The target was the TRAM domain of RimO, the ribosomal protein uS12 methylthiotransferase, from Protochlamydia amoebophila. The site lay across several β-strands and their adjoining loops, where leucine, valine and isoleucine side chains mingled with many acidic ones. The binder was a nanobody of 123 residues.

Target sequence: KKMIGKKIAVVVEGYHPETELLMIGRHTGQCPDIDGQVLINDGRKVKAFGEIYTVEITDVADYDLVGHVI

Starting nanobody sequence: QVQLQESGGGLVQAGGSLRLSCAASGRTSSIYVMGWFRQAPGKEREFVTAINVGYGYTNYADSVKGRFTISRDNAKNTAYLQMNSLKPEDTAVYYCAGFGLGSSSSPRDWRYWGQGTQVTVSS

A model of the two together, with the target as the first chain:
């Protein structure tokens, strides 16, 4: 919950394997309580996979962060 | 928790049209993509189309491109599937599905499913 609203650095790795309408990445910062992927529900600004983007976090689950590239 | 309810199925002549609705209720903010799948007798369930709830991006299976259109009414939390130029091969039970966040016991996937609505296209 405390991550909502934060802007973090994320390596955008590609499209979600179950639906191409989402992208996935992993954060590069210190998030020891979060062991999952970052789900990107708006990746319109992503130009290349494998690069770092700033993602604003909008939702949190057990293992996952959800956000959009800003 | 989220509940999905399909409606609008029925019997239609080949070349005709139907519009399916999928109303989402409950904790709908946990749904990131809404979609439609279908399963014909003796076949595996197949993807038909999906829409990103927040930003409206869509995709379609090749077999329905140009004939089917997905849309969403954000105020009603309802997705629609407009099916035009229907063929007998479109006959199936159509399932609405919602893509949700992962949890410790459920991976990120198409977690939410309706009970299905039958579409029958007669020749």

All structures and outcomes described here came from computation, and none from experiment. Each design was made from, and compared with, the best sequence so far, called the parent sequence.

The first design combined T58N in CDR2 with S105G in CDR3. Binder T58 had grazed target L21, and S105 had made no lasting contact. Predicted binding was improved, and this became the parent sequence. N58 still only grazed L21, G105 lay lightly against target D62 and D64, and binder N52 stopped packing against L21. Glycine may have let the loop settle closer, although neither edit was tested alone.

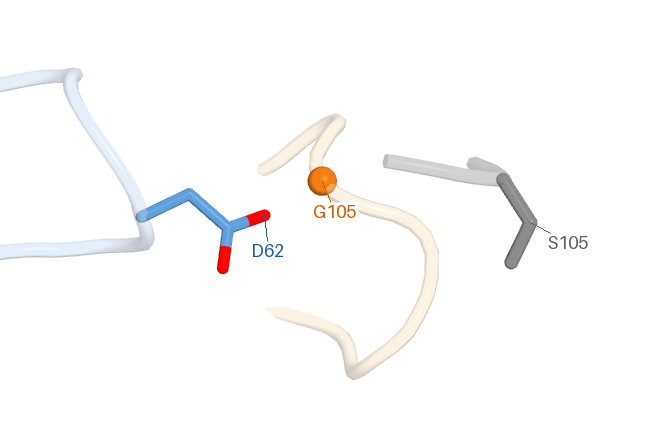
S105G near target D62, with the old binder laid onto the new pose, the old side chain in gray, the new residue in orange and the target in blue. Here and below, any dashes link polar atoms that lie close in one sampled model; a bond that most other predictions lack is treated as absent in the text.

Y55W and N59V were made together in CDR2. Y55 had rested against target N41, D42 and R44, while N59 had hydrogen-bonded to target E20 and packed against E20 and L21. Predicted binding fell sharply, and the parent sequence was kept. No reliable pose emerged, so the bulk of tryptophan and the loss of the amide both remained possible causes.

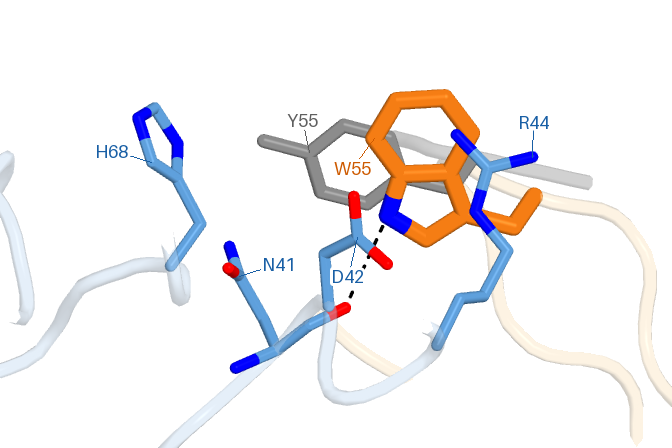
Y55W with target N41, D42, R44 and H68.

R108Y replaced a CDR3 arginine that had formed a salt bridge with target D64, a hydrogen bond to Q37 and, through its backbone, another to H16. Predicted binding was essentially unchanged, and the edit was not adopted. The tyrosine lay against target L39 and D64, suggesting that aromatic packing roughly repaid the lost polar bonds.

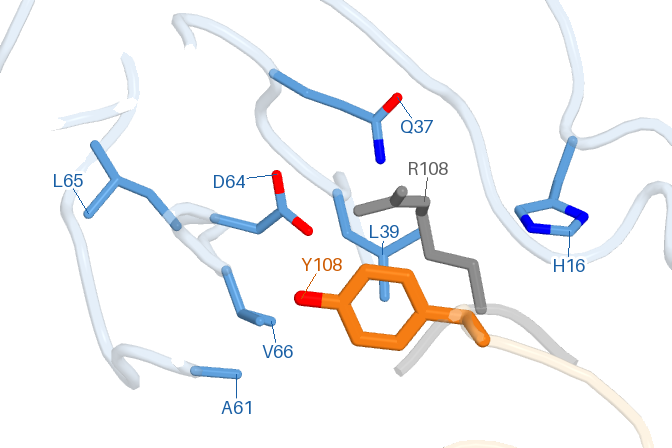
R108Y among target H16, Q37, L39, D64 and V66.

N59Y altered only the binder asparagine that had bonded to target E20 and leaned on L21. The edit was expected to reduce affinity greatly and was dropped. The complex could not be modelled with confidence, but a large ring was probably a poor substitute for a short amide beside E20.

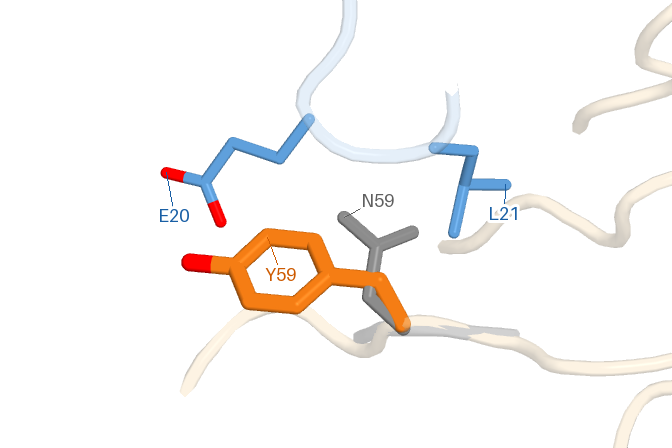
N59Y beside target E20 and L21.

The next design carried Y32F, A50S, N52D and S104D. In CDR1, Y32 had hydrogen-bonded to target D59 and packed against N41 and V66. Binder N52 had hydrogen-bonded to target N41, while A50 and S104 had just brushed target L21 and D62, respectively. Predicted binding was much reduced, with no dependable pose, and the parent sequence stood. Removing the tyrosine hydroxyl and bringing two carboxylates to an acidic surface were both plausible costs.

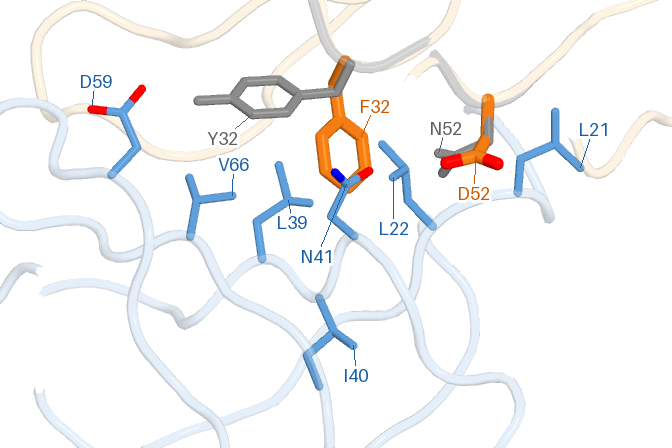
Y32F and N52D laid onto the earlier pose, with target L21, N41, D59 and V66.

F99I, S104R, R108Y and D109R all fell in CDR3. F99 had packed against target H16, E18, T19 and L22, and R108 had bonded to target H16, Q37 and D64. S104 had scarcely reached target D62, and D109 had lacked a steady partner. A large gain in affinity was predicted, and the design became the parent sequence.

I99 kept the contacts with target T19 and L22, and Y108 covered target I24 and L39. R104 formed a salt bridge with target D35, packed against Y63 and bonded through its backbone to D62, while R109 paired with target E18. The backbones of binder G105 and P107 gained hydrogen bonds to target D64 and H16, respectively, and P107 also packed against D64. A better charge match probably helped to seat the loop. Since R108Y alone had been neutral, the gain seemed to need one or more of its companions.

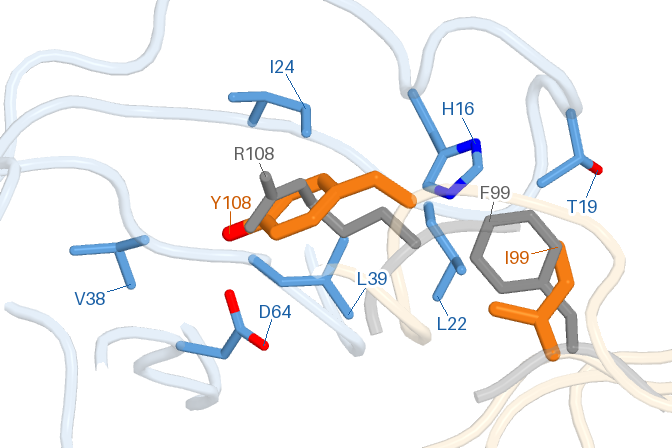
R108Y and F99I with target T19, L22, I24, L39 and D64.

Y32A, I51L, N52Q and S103G followed. Y32 had bonded to target D59 and lain across L39, N41 and V66, and N52 had bonded to the target backbone at L21 and N41. I51 had made only glancing contact with target L21, as had S103 with D62 and D64. The design was expected to reduce affinity severely and was set aside. No trustworthy pose was obtained. Losing the ring at 32 or lengthening the amide at 52 seemed the likeliest explanation, as those residues had the firmer contacts.

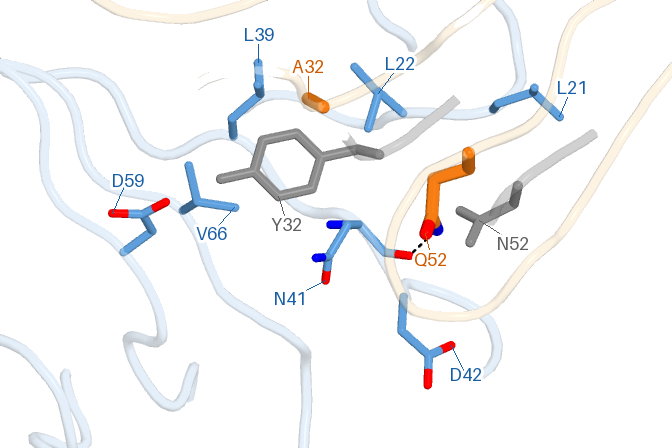
N52Q and Y32A with target L21, L39, N41, D59 and V66.

P107A removed the CDR3 proline that had packed against target L39 and D64 and made a backbone hydrogen bond to H16. Predicted binding was reduced, so proline stayed. Alanine kept the H16 bond but not the packing. Although binder Y57 gained a bond to the backbone of target N41, G105 lost its bond to target D64 and Y108 came off L39. The proline ring apparently both supplied contact surface and held its neighbours in place.

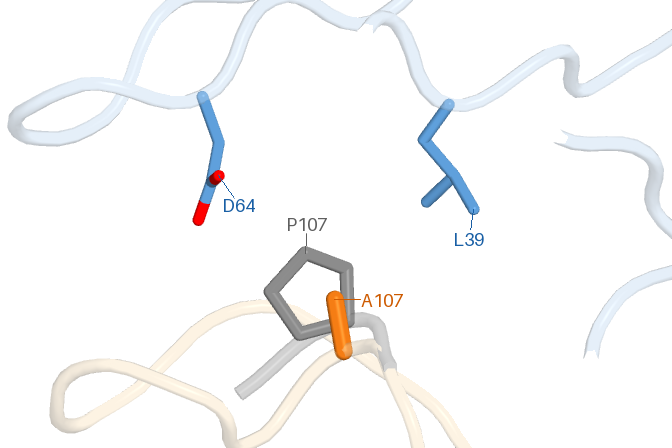
P107A next to target L39 and D64.

A50S was then paired with N59L. A50 had skimmed target L21, and N59 had packed against it while bonding to E20. The pair lowered predicted affinity and was not kept. S50 only brushed target T19 and L21, and L59 retained the L21 packing without the E20 bond. Leucine is close to asparagine in shape, so the result pointed to the missing hydrogen bond, though A50S may have contributed.

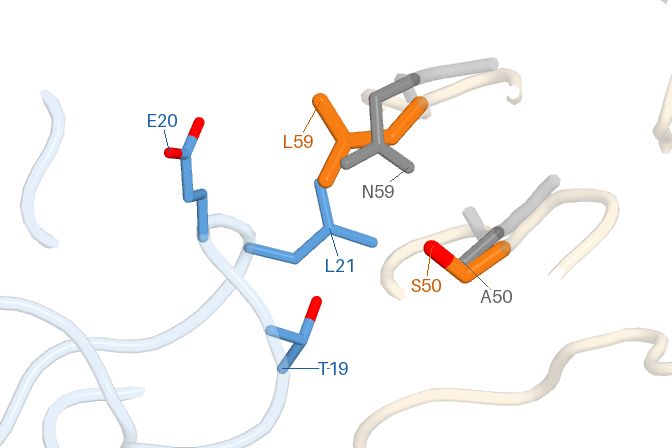
N59L and A50S with target T19, E20 and L21.

P107D put aspartate in place of the proline that had contacted target H16, L39 and D64. Predicted binding was greatly reduced, and the parent sequence was retained. D107 found no stable partner, and binder Y108 took over the bond to H16. R104 lost target D35 and Y63, and G105 lost its bond to D64, although Y57 gained one to the backbone of target N41. Repulsion from D64 may explain why aspartate cost more than alanine.

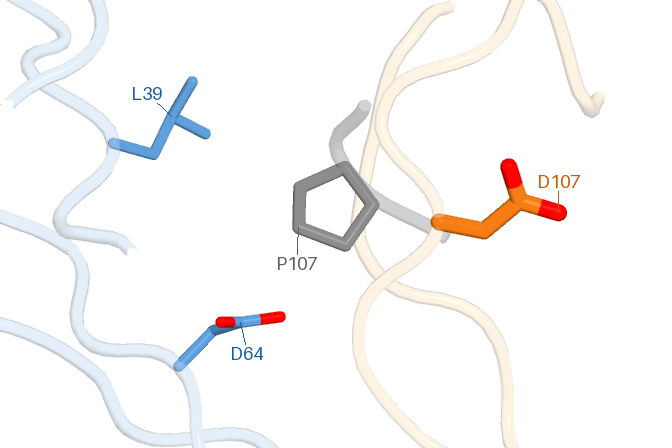
P107D next to target L39 and D64.

R104E reversed the charge of the binder residue that had paired with target D35, bonded to D62 and rested on Y63. This edit was expected to reduce affinity and was left behind. Glutamate made no persistent contact, and again the bond from binder G105 to target D64 vanished as one from binder Y57 to target N41 appeared. The acidic surroundings probably disfavored another carboxylate.

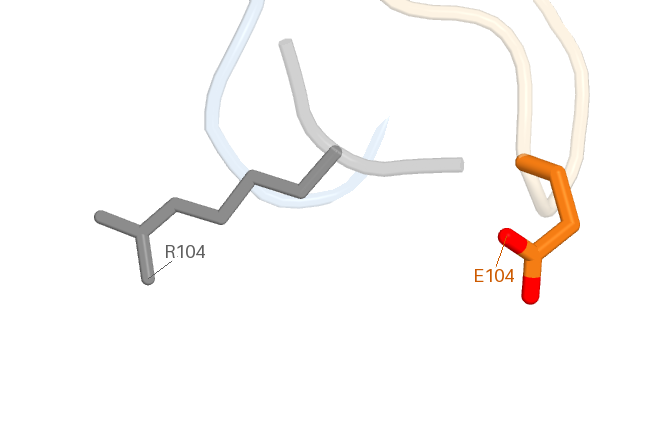
R104E, with the old binder laid onto the new pose.

Another design joined P107D to Y108G. The proline had touched target H16, L39 and D64, and the tyrosine I24 and L39. Predicted affinity dropped steeply, and neither edit was carried forward. D107 had no steady contact, and G108 offered only a backbone bond to target H16. Binder I99 lost target L22, and R104 lost D35 and Y63. Removing two adjacent rings probably loosened much of CDR3, although P107D had already caused a large predicted loss by itself.

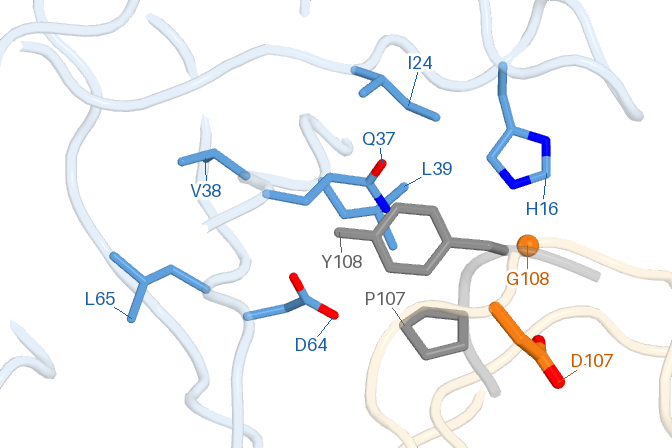
Y108G and P107D with target H16, I24, Q37, L39 and D64.

N58T, R104E, P107A and W110F were tried as a group. N58 had grazed target L21, R104 had engaged target D35, D62 and Y63, and P107 had met target H16, L39 and D64. W110 had packed against target E18 and hydrogen-bonded to it through both backbone and side chain. Predicted binding was reduced, leaving the parent sequence in place.

T58 still grazed target L21, E104 hardly reached D62, and A107 kept only the H16 bond, while binder G105 lost its bond to D64. F110 stayed on E18 but lacked the indole NH that had bonded to its backbone. R104E and P107A had each been unfavorable alone, so no separate cost could be assigned to W110F.

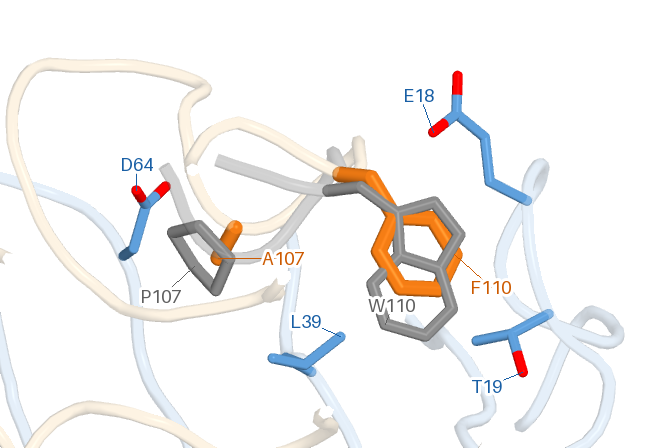
P107A and W110F with target E18, T19, L39 and D64.

G54R, Y57G, G102S and Y108R spanned CDR2 and CDR3. Y57 had bonded to the backbone of target L21 and packed against L21 and R44, and Y108 had covered target I24 and L39. G54 had made no regular contact, and G102 had just reached target A61. The combination was expected to weaken binding greatly and was discarded.

R108 formed salt bridges with target D35 and D64 and bonded to H16 and Q37, and binder S106 gained a bond to D64. However, R104 lost target D35 and Y63, G105 lost its D64 bond, and R54, G57 and S102 made little or no contact. The two CDR3 arginines may have competed for D35, or the lost tyrosine packing may have outweighed the new ion pairs.

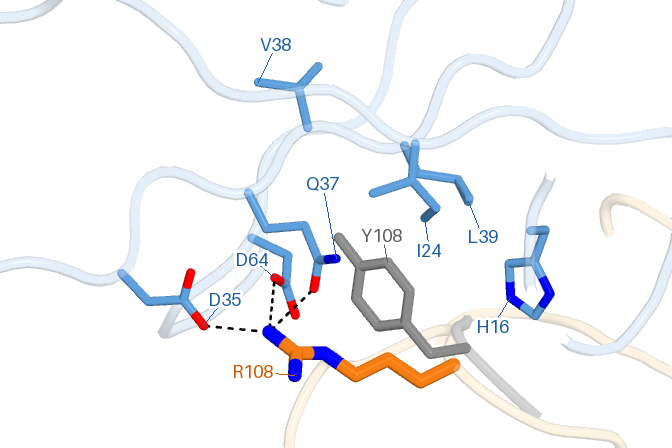
Y108R among target H16, I24, D35, Q37, L39 and D64.

Y57R changed only the CDR2 tyrosine that had lain against target L21 and R44 and bonded to the L21 backbone. The edit was expected to enhance affinity and entered the parent sequence. R57 packed against L21 alone. Binder Y55 took up the bond to the L21 backbone while leaving target N41, and binder S30 gained a hydrogen bond to target D59. Arginine formed no salt bridge, so the benefit may have come from these adjustments or from general attraction to an acidic surface.

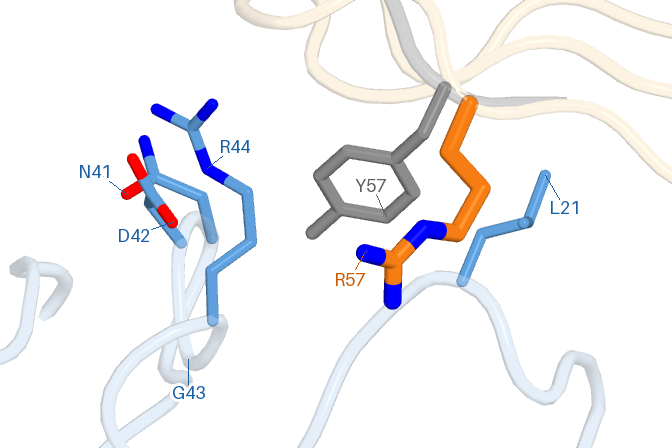
Y57R with target L21, N41, D42 and R44.

S30A, I99M, P107W and W110N made up a further design. S30 had bonded to target D59, and I99 had packed against target T19 and L22. P107 had contacted target H16 and D64, and W110 had held target E18. Predicted binding was far weaker, and the edits were rejected. A30 and N110 lost steady contact, M99 lay against target E18 and T19, and W107 against Q37. Binder R111 gained a salt bridge with E18, but G105 lost its bond to target D64 and Y108 came off I24 and Q37. The bulky W107 may have displaced Y108, though the edits could not be separated.

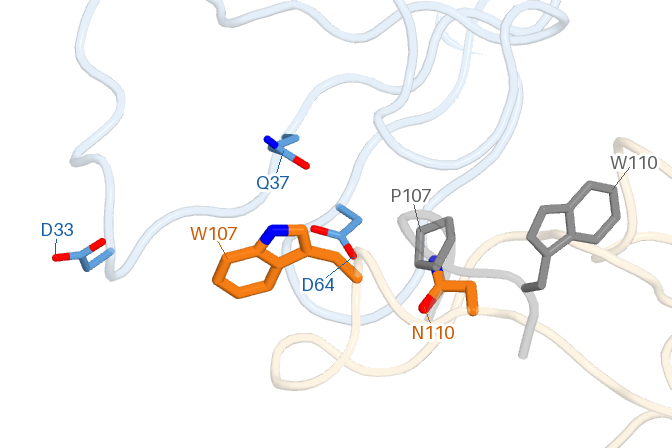
P107W and W110N with target D33, Q37 and D64, the old binder laid onto the new pose.

The best design overall carried Y57R, T58N, F99I, S104R, S105G, R108Y and D109R. Its interface was modelled with confidence, and its predicted binding was greatly improved over the start.

Final nanobody sequence: QVQLQESGGGLVQAGGSLRLSCAASGRTSSIYVMGWFRQAPGKEREFVTAINVGYGRNNYADSVKGRFTISRDNAKNTAYLQMNSLKPEDTAVYYCAGIGLGSRGSPYRWRYWGQGTQVTVSS

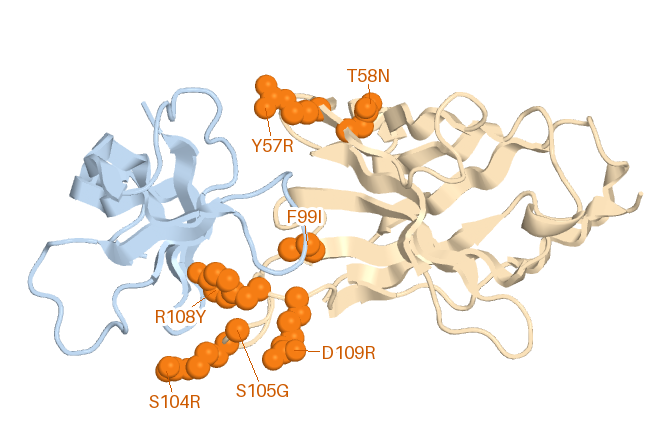
The final complex, with the target in pale blue, the binder in pale orange and side chains that differ from the start as orange spheres.

Taken together, the predictions favored a binder that covered the target's aliphatic side chains and met its acidic ones with hydrogen-bond donors and positive charge. In CDR3 this meant arginine at 104, near target D62 and Y63, and proline at 107, against target D64, both supported by single edits. Binder I99, G105, Y108 and R109 were favored only as parts of combinations, and W110 remained against target E18. In CDR1 and CDR2 the predictions favored arginine at 57 and a small amide at 59 for target E20. On less direct evidence, they also favored keeping Y32 for target D59 and N52 for the backbone of target L21 and N41.

The predictions disfavored acidic residues at binder positions 104 and 107, every tested replacement of P107, and bulky or nonpolar residues at 59. Positive charge also needed the right location: at 108, arginine with its salt bridge was predicted to do no better than a tyrosine lying on the target's hydrophobic strands.